The target is the NIF system FeS cluster assembly NifU N-terminal domain-containing protein from Katanobacteria.

Target sequence: MTDTLYKDEFLFHYKNQHNNKSLKIKSHVGKDVNSSCGDEISIELEVKDGIIKDVGYSSSGCIISTGAISILSDFIIGKNLDFVDKLNEDEYIKLLGIDLTFARRKCALVGFTALKNSLNKNEKK

Starting binder: NSHMTKEEKILKLLMTMARMARKQKGNVARKIAEGGSEEDIARLKQYLRDIDEFFMKRIREVMAEQ

Co-folded model of the target and the binder:
């Protein structure tokens, strides 16, 4: 078991949230809230020809949820939308590169769920 | 492993910093090549400086550990 809760790369993302911004062009928008800890994340995507060209988000969450969405947003820029749609929870958690307790896993998933919601997988509109 | 030596910590920090800087230098180059705005390019360059500042501070902290 590591003595460090967070990797330095994770802490960098928490402190230097590169994609914490608003987009001019937002073709996809999603949001999620973890009512247990009050974390709230909204995400915006600019998608062109099935490729994610840019990402913006806002986070009012803990270190874990905020660092996680910063990492996720940086990772998905340039990716095919279908690739991101097929990304599962376990693959996402591995991307974060940190050890998470069960409770902390829920915080890390707020941004991932917001992203999935932005994709409108169950289009009803 | 939970018991990293000081030297192993510093090596890992240097390797992480180098990987992140290489990726970000590529991002800057791509934005310039596509004719990106000066504001966007400056933001990406600041991100590169943020990587250097953060990891060098961490390395100095590890070097100072007892």

All structures and binding effects described here, however plausible, are computed predictions and have not been measured.

K23Q replaces a lysine in the binder's first helix that only grazes target D74. The variant is predicted to keep about the affinity of the starting design, which remains the reference. Q23 finds no steady partner, and the lysine probably contributes little in this setting.

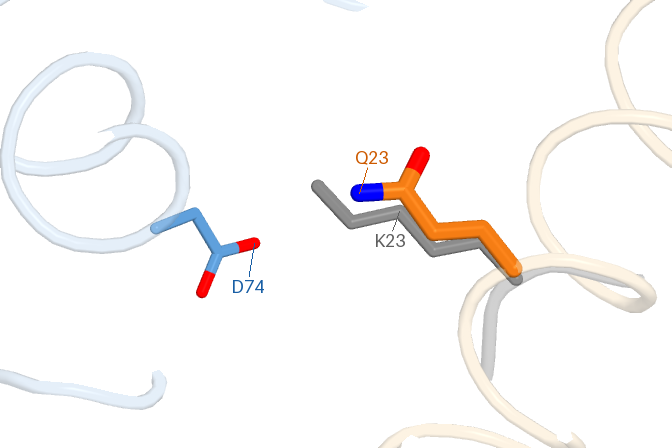
K23Q beside target D74, with the old side chain gray, the new one orange and the target blue. Here and below, any dashes link polar atoms that lie close in one sampled model; only those that persist from model to model count as bonds in the text.

Y47E changes a second-helix tyrosine that rests against target F12 and H18. With it, the modelled complex seems far more loosely bound, and no reliable binding mode emerges. The starting design may depend on this aromatic contact, with nothing else in place to compensate for its loss.

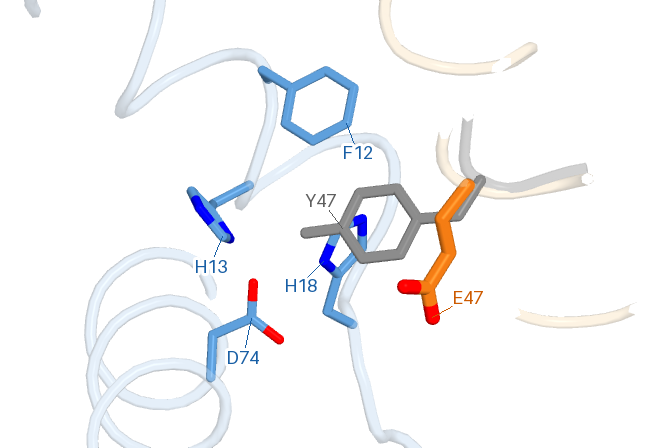
Y47E with target F12, H13, H18 and D74.

R19W+K23A+Q24L alters the first helix, where R19 forms a salt bridge with target E9, K23 brushes target D74 and Q24 has no steady partner. It seems from the prediction that this variant binds much less strongly than the reference. W19 hardly reaches E9, A23 makes no lasting contact and L24 just skims target H18, while binder Y47 leaves target F12. The lost salt bridge is a plausible cause, though it is not tested alone.

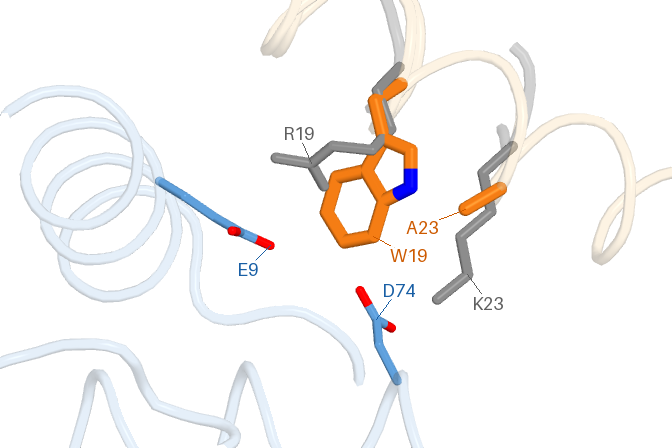
R19W and K23A with target E9 and D74.

L13H replaces a first-helix leucine lying against target D8. Placed in the reference, it shifts predicted binding very unfavorably, leaving no dependable pose. The site may need a nonpolar side chain, which the polar imidazole ring imitates poorly.

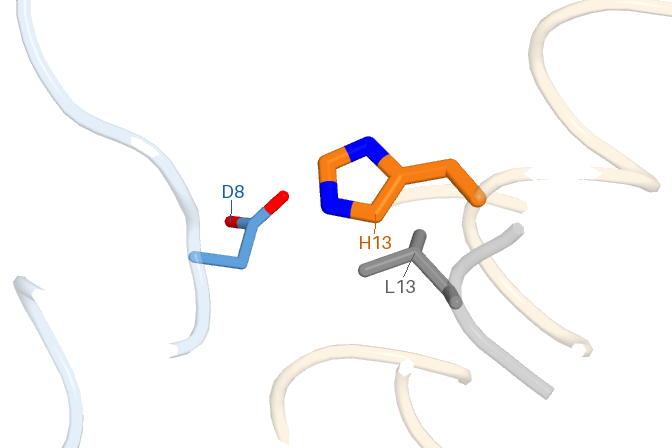
L13H laid onto the reference pose, near target D8.

M20H+R58K changes a methionine packed against target E9 and F12, and a second-helix arginine that lies on target D8 and pairs with its charge. Computed affinity decreases sharply. K58 preserves the D8 interactions, and H20 keeps its packing while adding hydrogen bonds to target E9 and H13. Elsewhere, binder Y47 loses target F12 and binder R43 loses its hydrogen bond to the target H18 backbone. The new polar bonds may not repay these losses and the cost of shedding water.

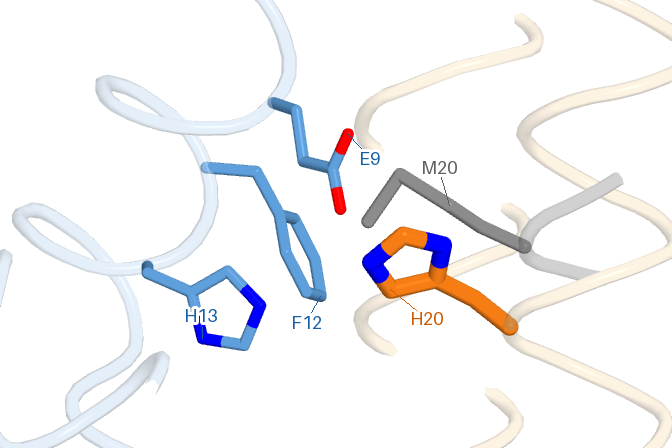
M20H with target E9, F12 and H13.

R19Q+I51D+R58K alters the arginines paired with target E9 and D8, along with an isoleucine on target F12. The variant is expected to lose much of its affinity, and it has no trustworthy pose. A carboxylate pressed against a phenyl ring is a likely liability, as is neutralizing position 19, but their effects cannot be separated.

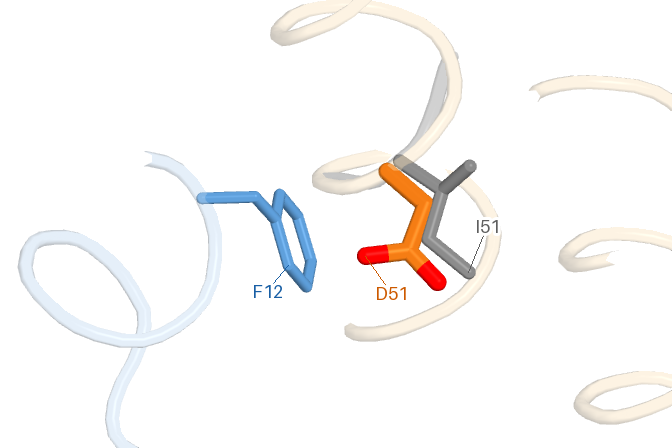
I51D laid onto the reference pose, near target F12.

Q24K+E34D+Y47E combines substitutions at first-helix positions lacking steady partners with replacement of the tyrosine on target F12 and H18. The modelled complex seems more tightly bound, and this variant becomes the reference. K24 forms a salt bridge with target D74, D34 forms one with target K53, and E47 retains contact with H18. Binder K23 now packs against target F75 and hydrogen-bonds to the target I77 backbone. Since Y47E alone is strongly unfavorable, the added charge pairs probably anchor the binder well enough to make the tyrosine dispensable.

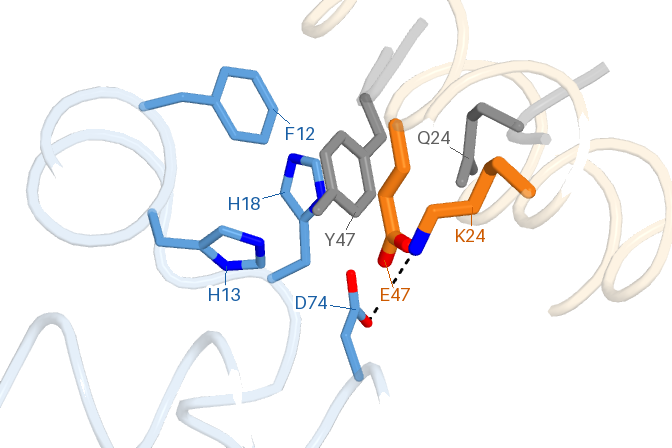
Y47E and Q24K with target F12, H13, H18 and D74.

R19K+D34Q+R43N changes the residues bridging to target E9 and K53, plus a second-helix arginine near the like charge of target K21. The variant appears, by prediction, to bind far less strongly than the reference. K19 still pairs with E9 but sits near the positive target K7. Q34 scarcely meets K53, N43 has no steady contact, and binder K23 leaves target F75 and I77. Any relief of repulsion at position 43 is presumably outweighed by these losses.

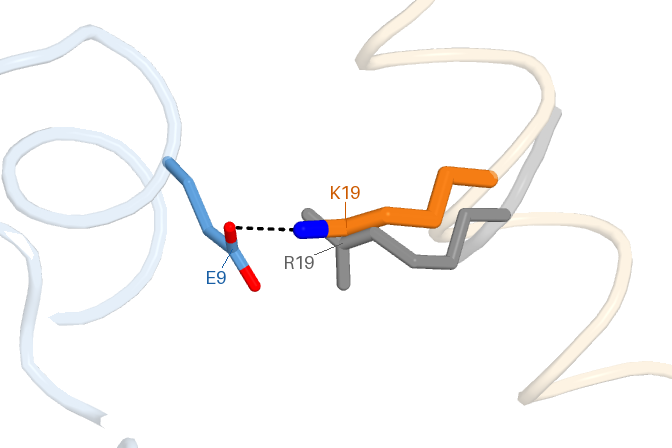
R19K with target E9.

K23Q+N27H replaces the lysine that contacts target F75 and I77, close to the positive target K79, and a first-helix asparagine that only brushes I77. The pair shifts computed binding favorably and is carried forward. Q23 settles against target D74, while H27 hydrogen-bonds to the D74 backbone and packs on D74 and I77. Binder R30 also reaches target G78. The ring's fit is an attractive explanation, but removing a charge near K79 may help too, since the earlier neutral result for K23Q comes from a different background.

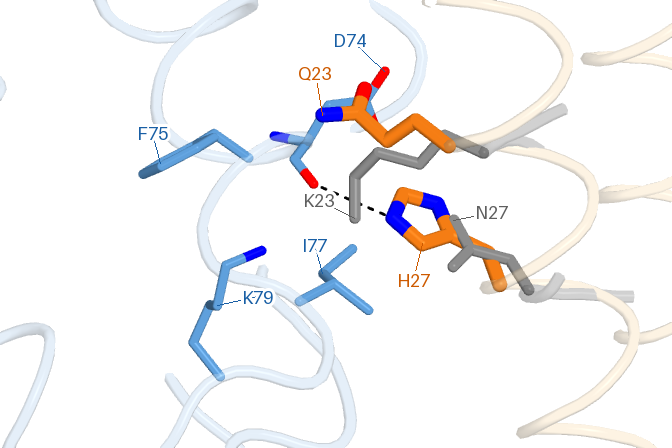
K23Q and N27H with target D74, F75, I77 and K79.

K9L+D50K+I51L involves a lysine without steady contacts, an aspartate that packs on target F12 and H18 and hydrogen-bonds to the latter, and the isoleucine on F12. Predicted affinity falls steeply relative to the reference, and no convincing pose is found. Charge reversal and a reshaped side chain may disturb the fit around F12, although neither is isolated.

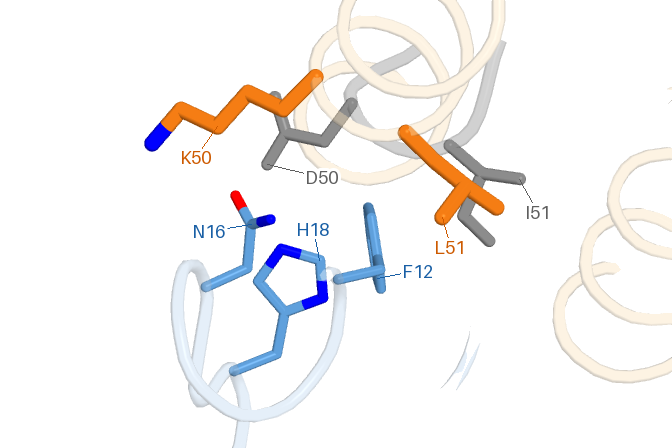
D50K and I51L laid onto the reference pose, with target F12, N16 and H18.

K24R+D50T+F54L changes the lysine paired with target D74, the same aspartate, and a phenylalanine spanning target D8, L11 and F12. The variant is predicted to lose a great deal of affinity, and its placement is uncertain. Arginine conserves the charge at position 24, so suspicion falls more readily on the altered side chains around F12.

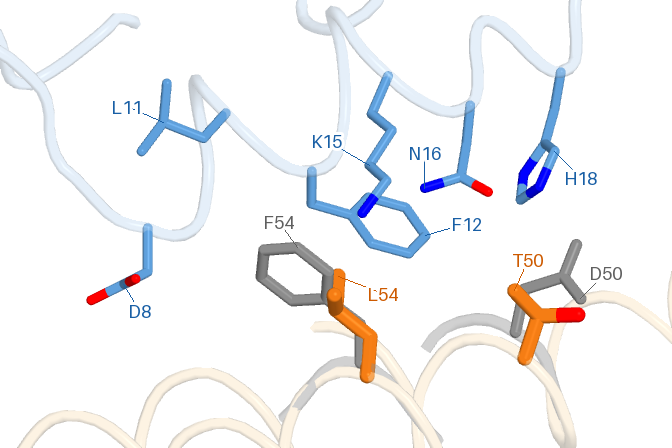
F54L and D50T laid onto the reference pose, with target D8, L11, F12, K15, N16 and H18.

D52Y replaces a second-helix aspartate with no steady target contact. With it, the computed complex seems more tightly bound, making this variant the reference. Y52 has no steady partner either. Binder R43 gains packing against target K21, while binder D50 loses target H18 and binder F54 loses target L11. These contacts do not explain the gain, which may arise within the binder itself.

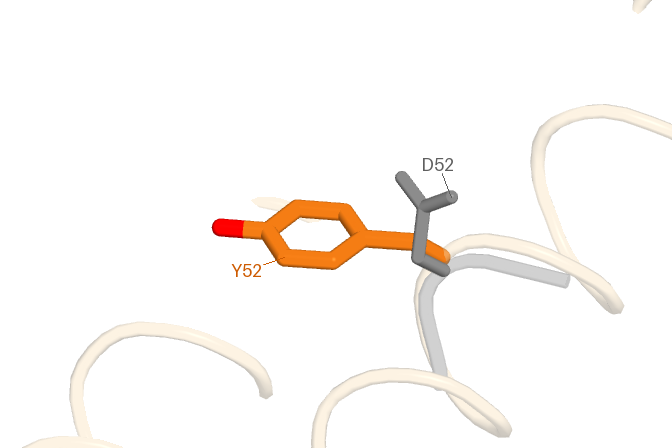
D52Y, with no target residue close enough to be drawn.

Q23L+E47N+I51G changes residues resting on target D74, H18 and F12, respectively. The model suggests that this variant binds much less strongly than the reference. L23 and N47 keep their predecessors' packing, but G51 is almost out of reach of F12, which binder F55 now contacts. Glycine removes nonpolar surface and tends to destabilize helices, making it the likeliest contributor.

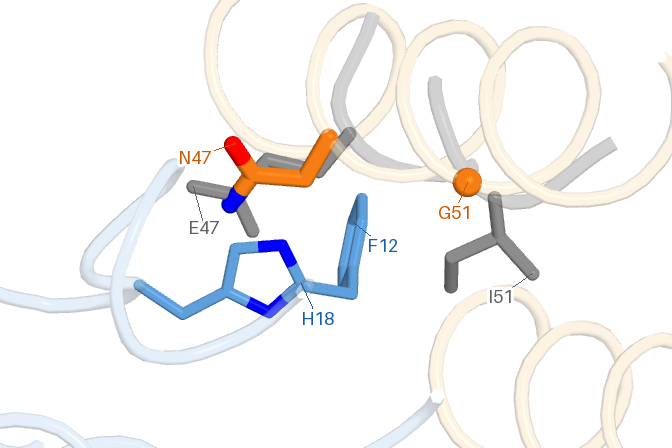
E47N and I51G with target F12 and H18.

K12Y+K31H+F55R replaces a lysine lying on target L5, another bridging to target D54, and a phenylalanine now against target D8. Together they shift predicted binding very unfavorably. None of the new residues holds a steady contact, the binder moves on the target, and binder R58 loses its packing on D8. The original residues may jointly keep the helices in position.

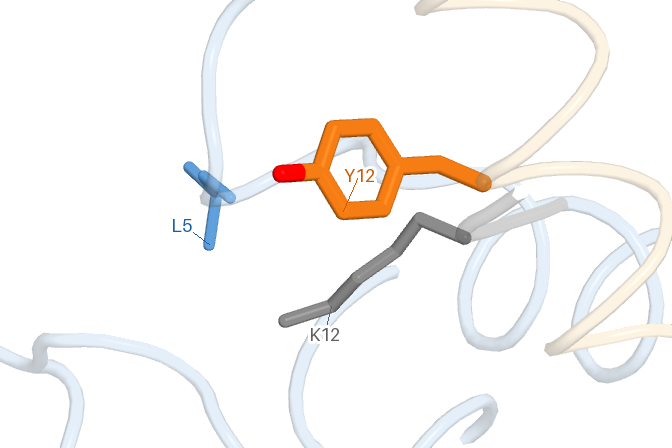
K12Y with target L5.

H27R+R58K changes the histidine fitted against target D74 and I77 and the arginine on target D8. Modelled affinity decreases greatly. R27 keeps the backbone hydrogen bond and adds a salt bridge to D74, and K58 still pairs with D8, but each loses its packing on that aspartate. Binder Q23, R30 and K31 also lose their respective contacts with target D74, G78 and D54. An extra charge pair apparently cannot replace this broader fit.

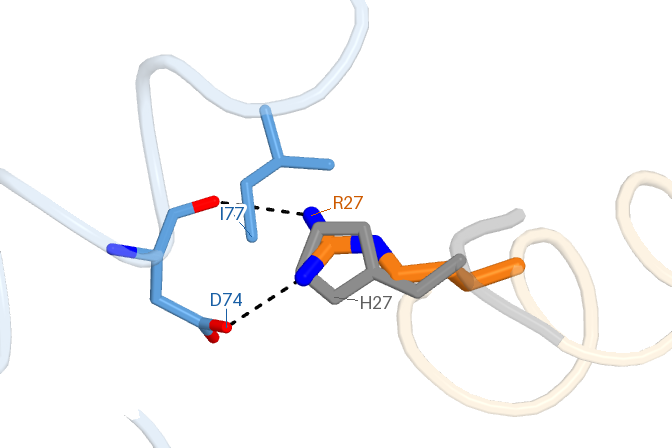
H27R with target D74 and I77.

K12L+E47D+F54L alters residues packed on target L5, on target H18, and on target D8 and F12, respectively. The variant is expected to lose affinity and is set aside. L12 and D47 retain their packing, whereas L54 keeps F12 but no longer reaches D8. Leucine may be too small to span both, though the other substitutions could contribute.

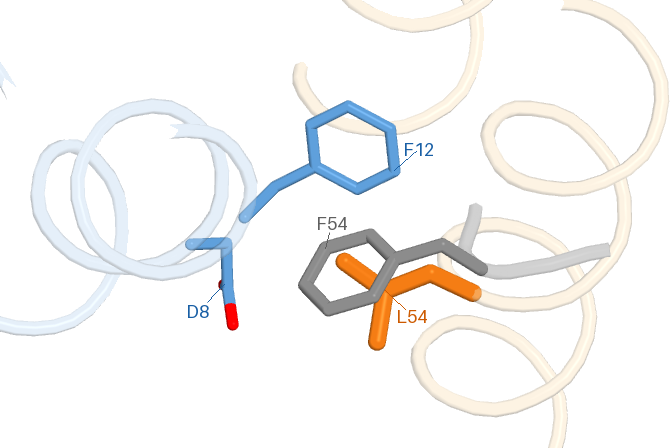
F54L with target D8 and F12.

The best design overall carries K23Q+Q24K+N27H+E34D+Y47E+D52Y. It is predicted to bind far better than the starting design, and its interface is modelled with confidence.

Final binder: NSHMTKEEKILKLLMTMARMARQKKGHVARKIADGGSEEDIARLKQELRDIYEFFMKRIREVMAEQ

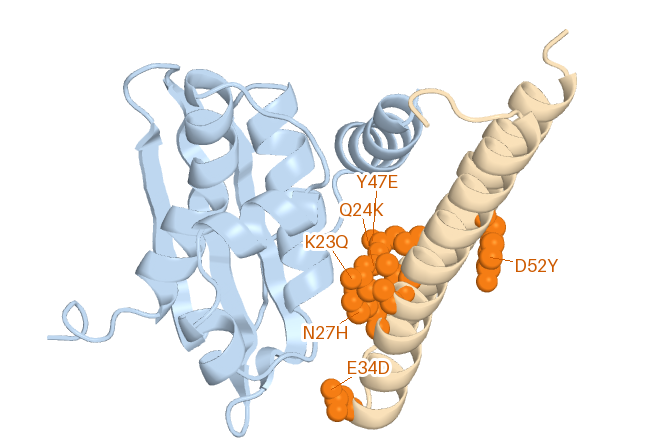
The whole final complex, with the target pale blue, the binder pale orange and the side chains that differ from the start as orange spheres.

The predictions favor a binder that covers the target's helical face at L5, D8, E9 and F12. Nonpolar side chains at binder L13, M20, I51, F54 and F55 supply much of the packing, with K12 on target L5 and D50 beside target F12. Binder R19 and R58 complement target E9 and D8. Further along the first helix, the predictions favor complementary charges, with binder K24 against target D74, K31 against target D54 and D34 against target K53. A neutral Q23 and the ring of H27 fit against target D74, with H27 also reaching target I77. Tyrosine at binder position 52 is favored without any steady target contact.

Changes to avoid are histidine at binder position 13 and glutamate at 47 without support elsewhere. Variants that put polar or smaller residues in place of the nonpolar ones around target F12, or that break salt bridges, also fare poorly, as do all those containing R58K. That evidence comes from combined substitutions, but it suggests that this target rewards preserved packing and well-placed charges more than simply added polar contacts.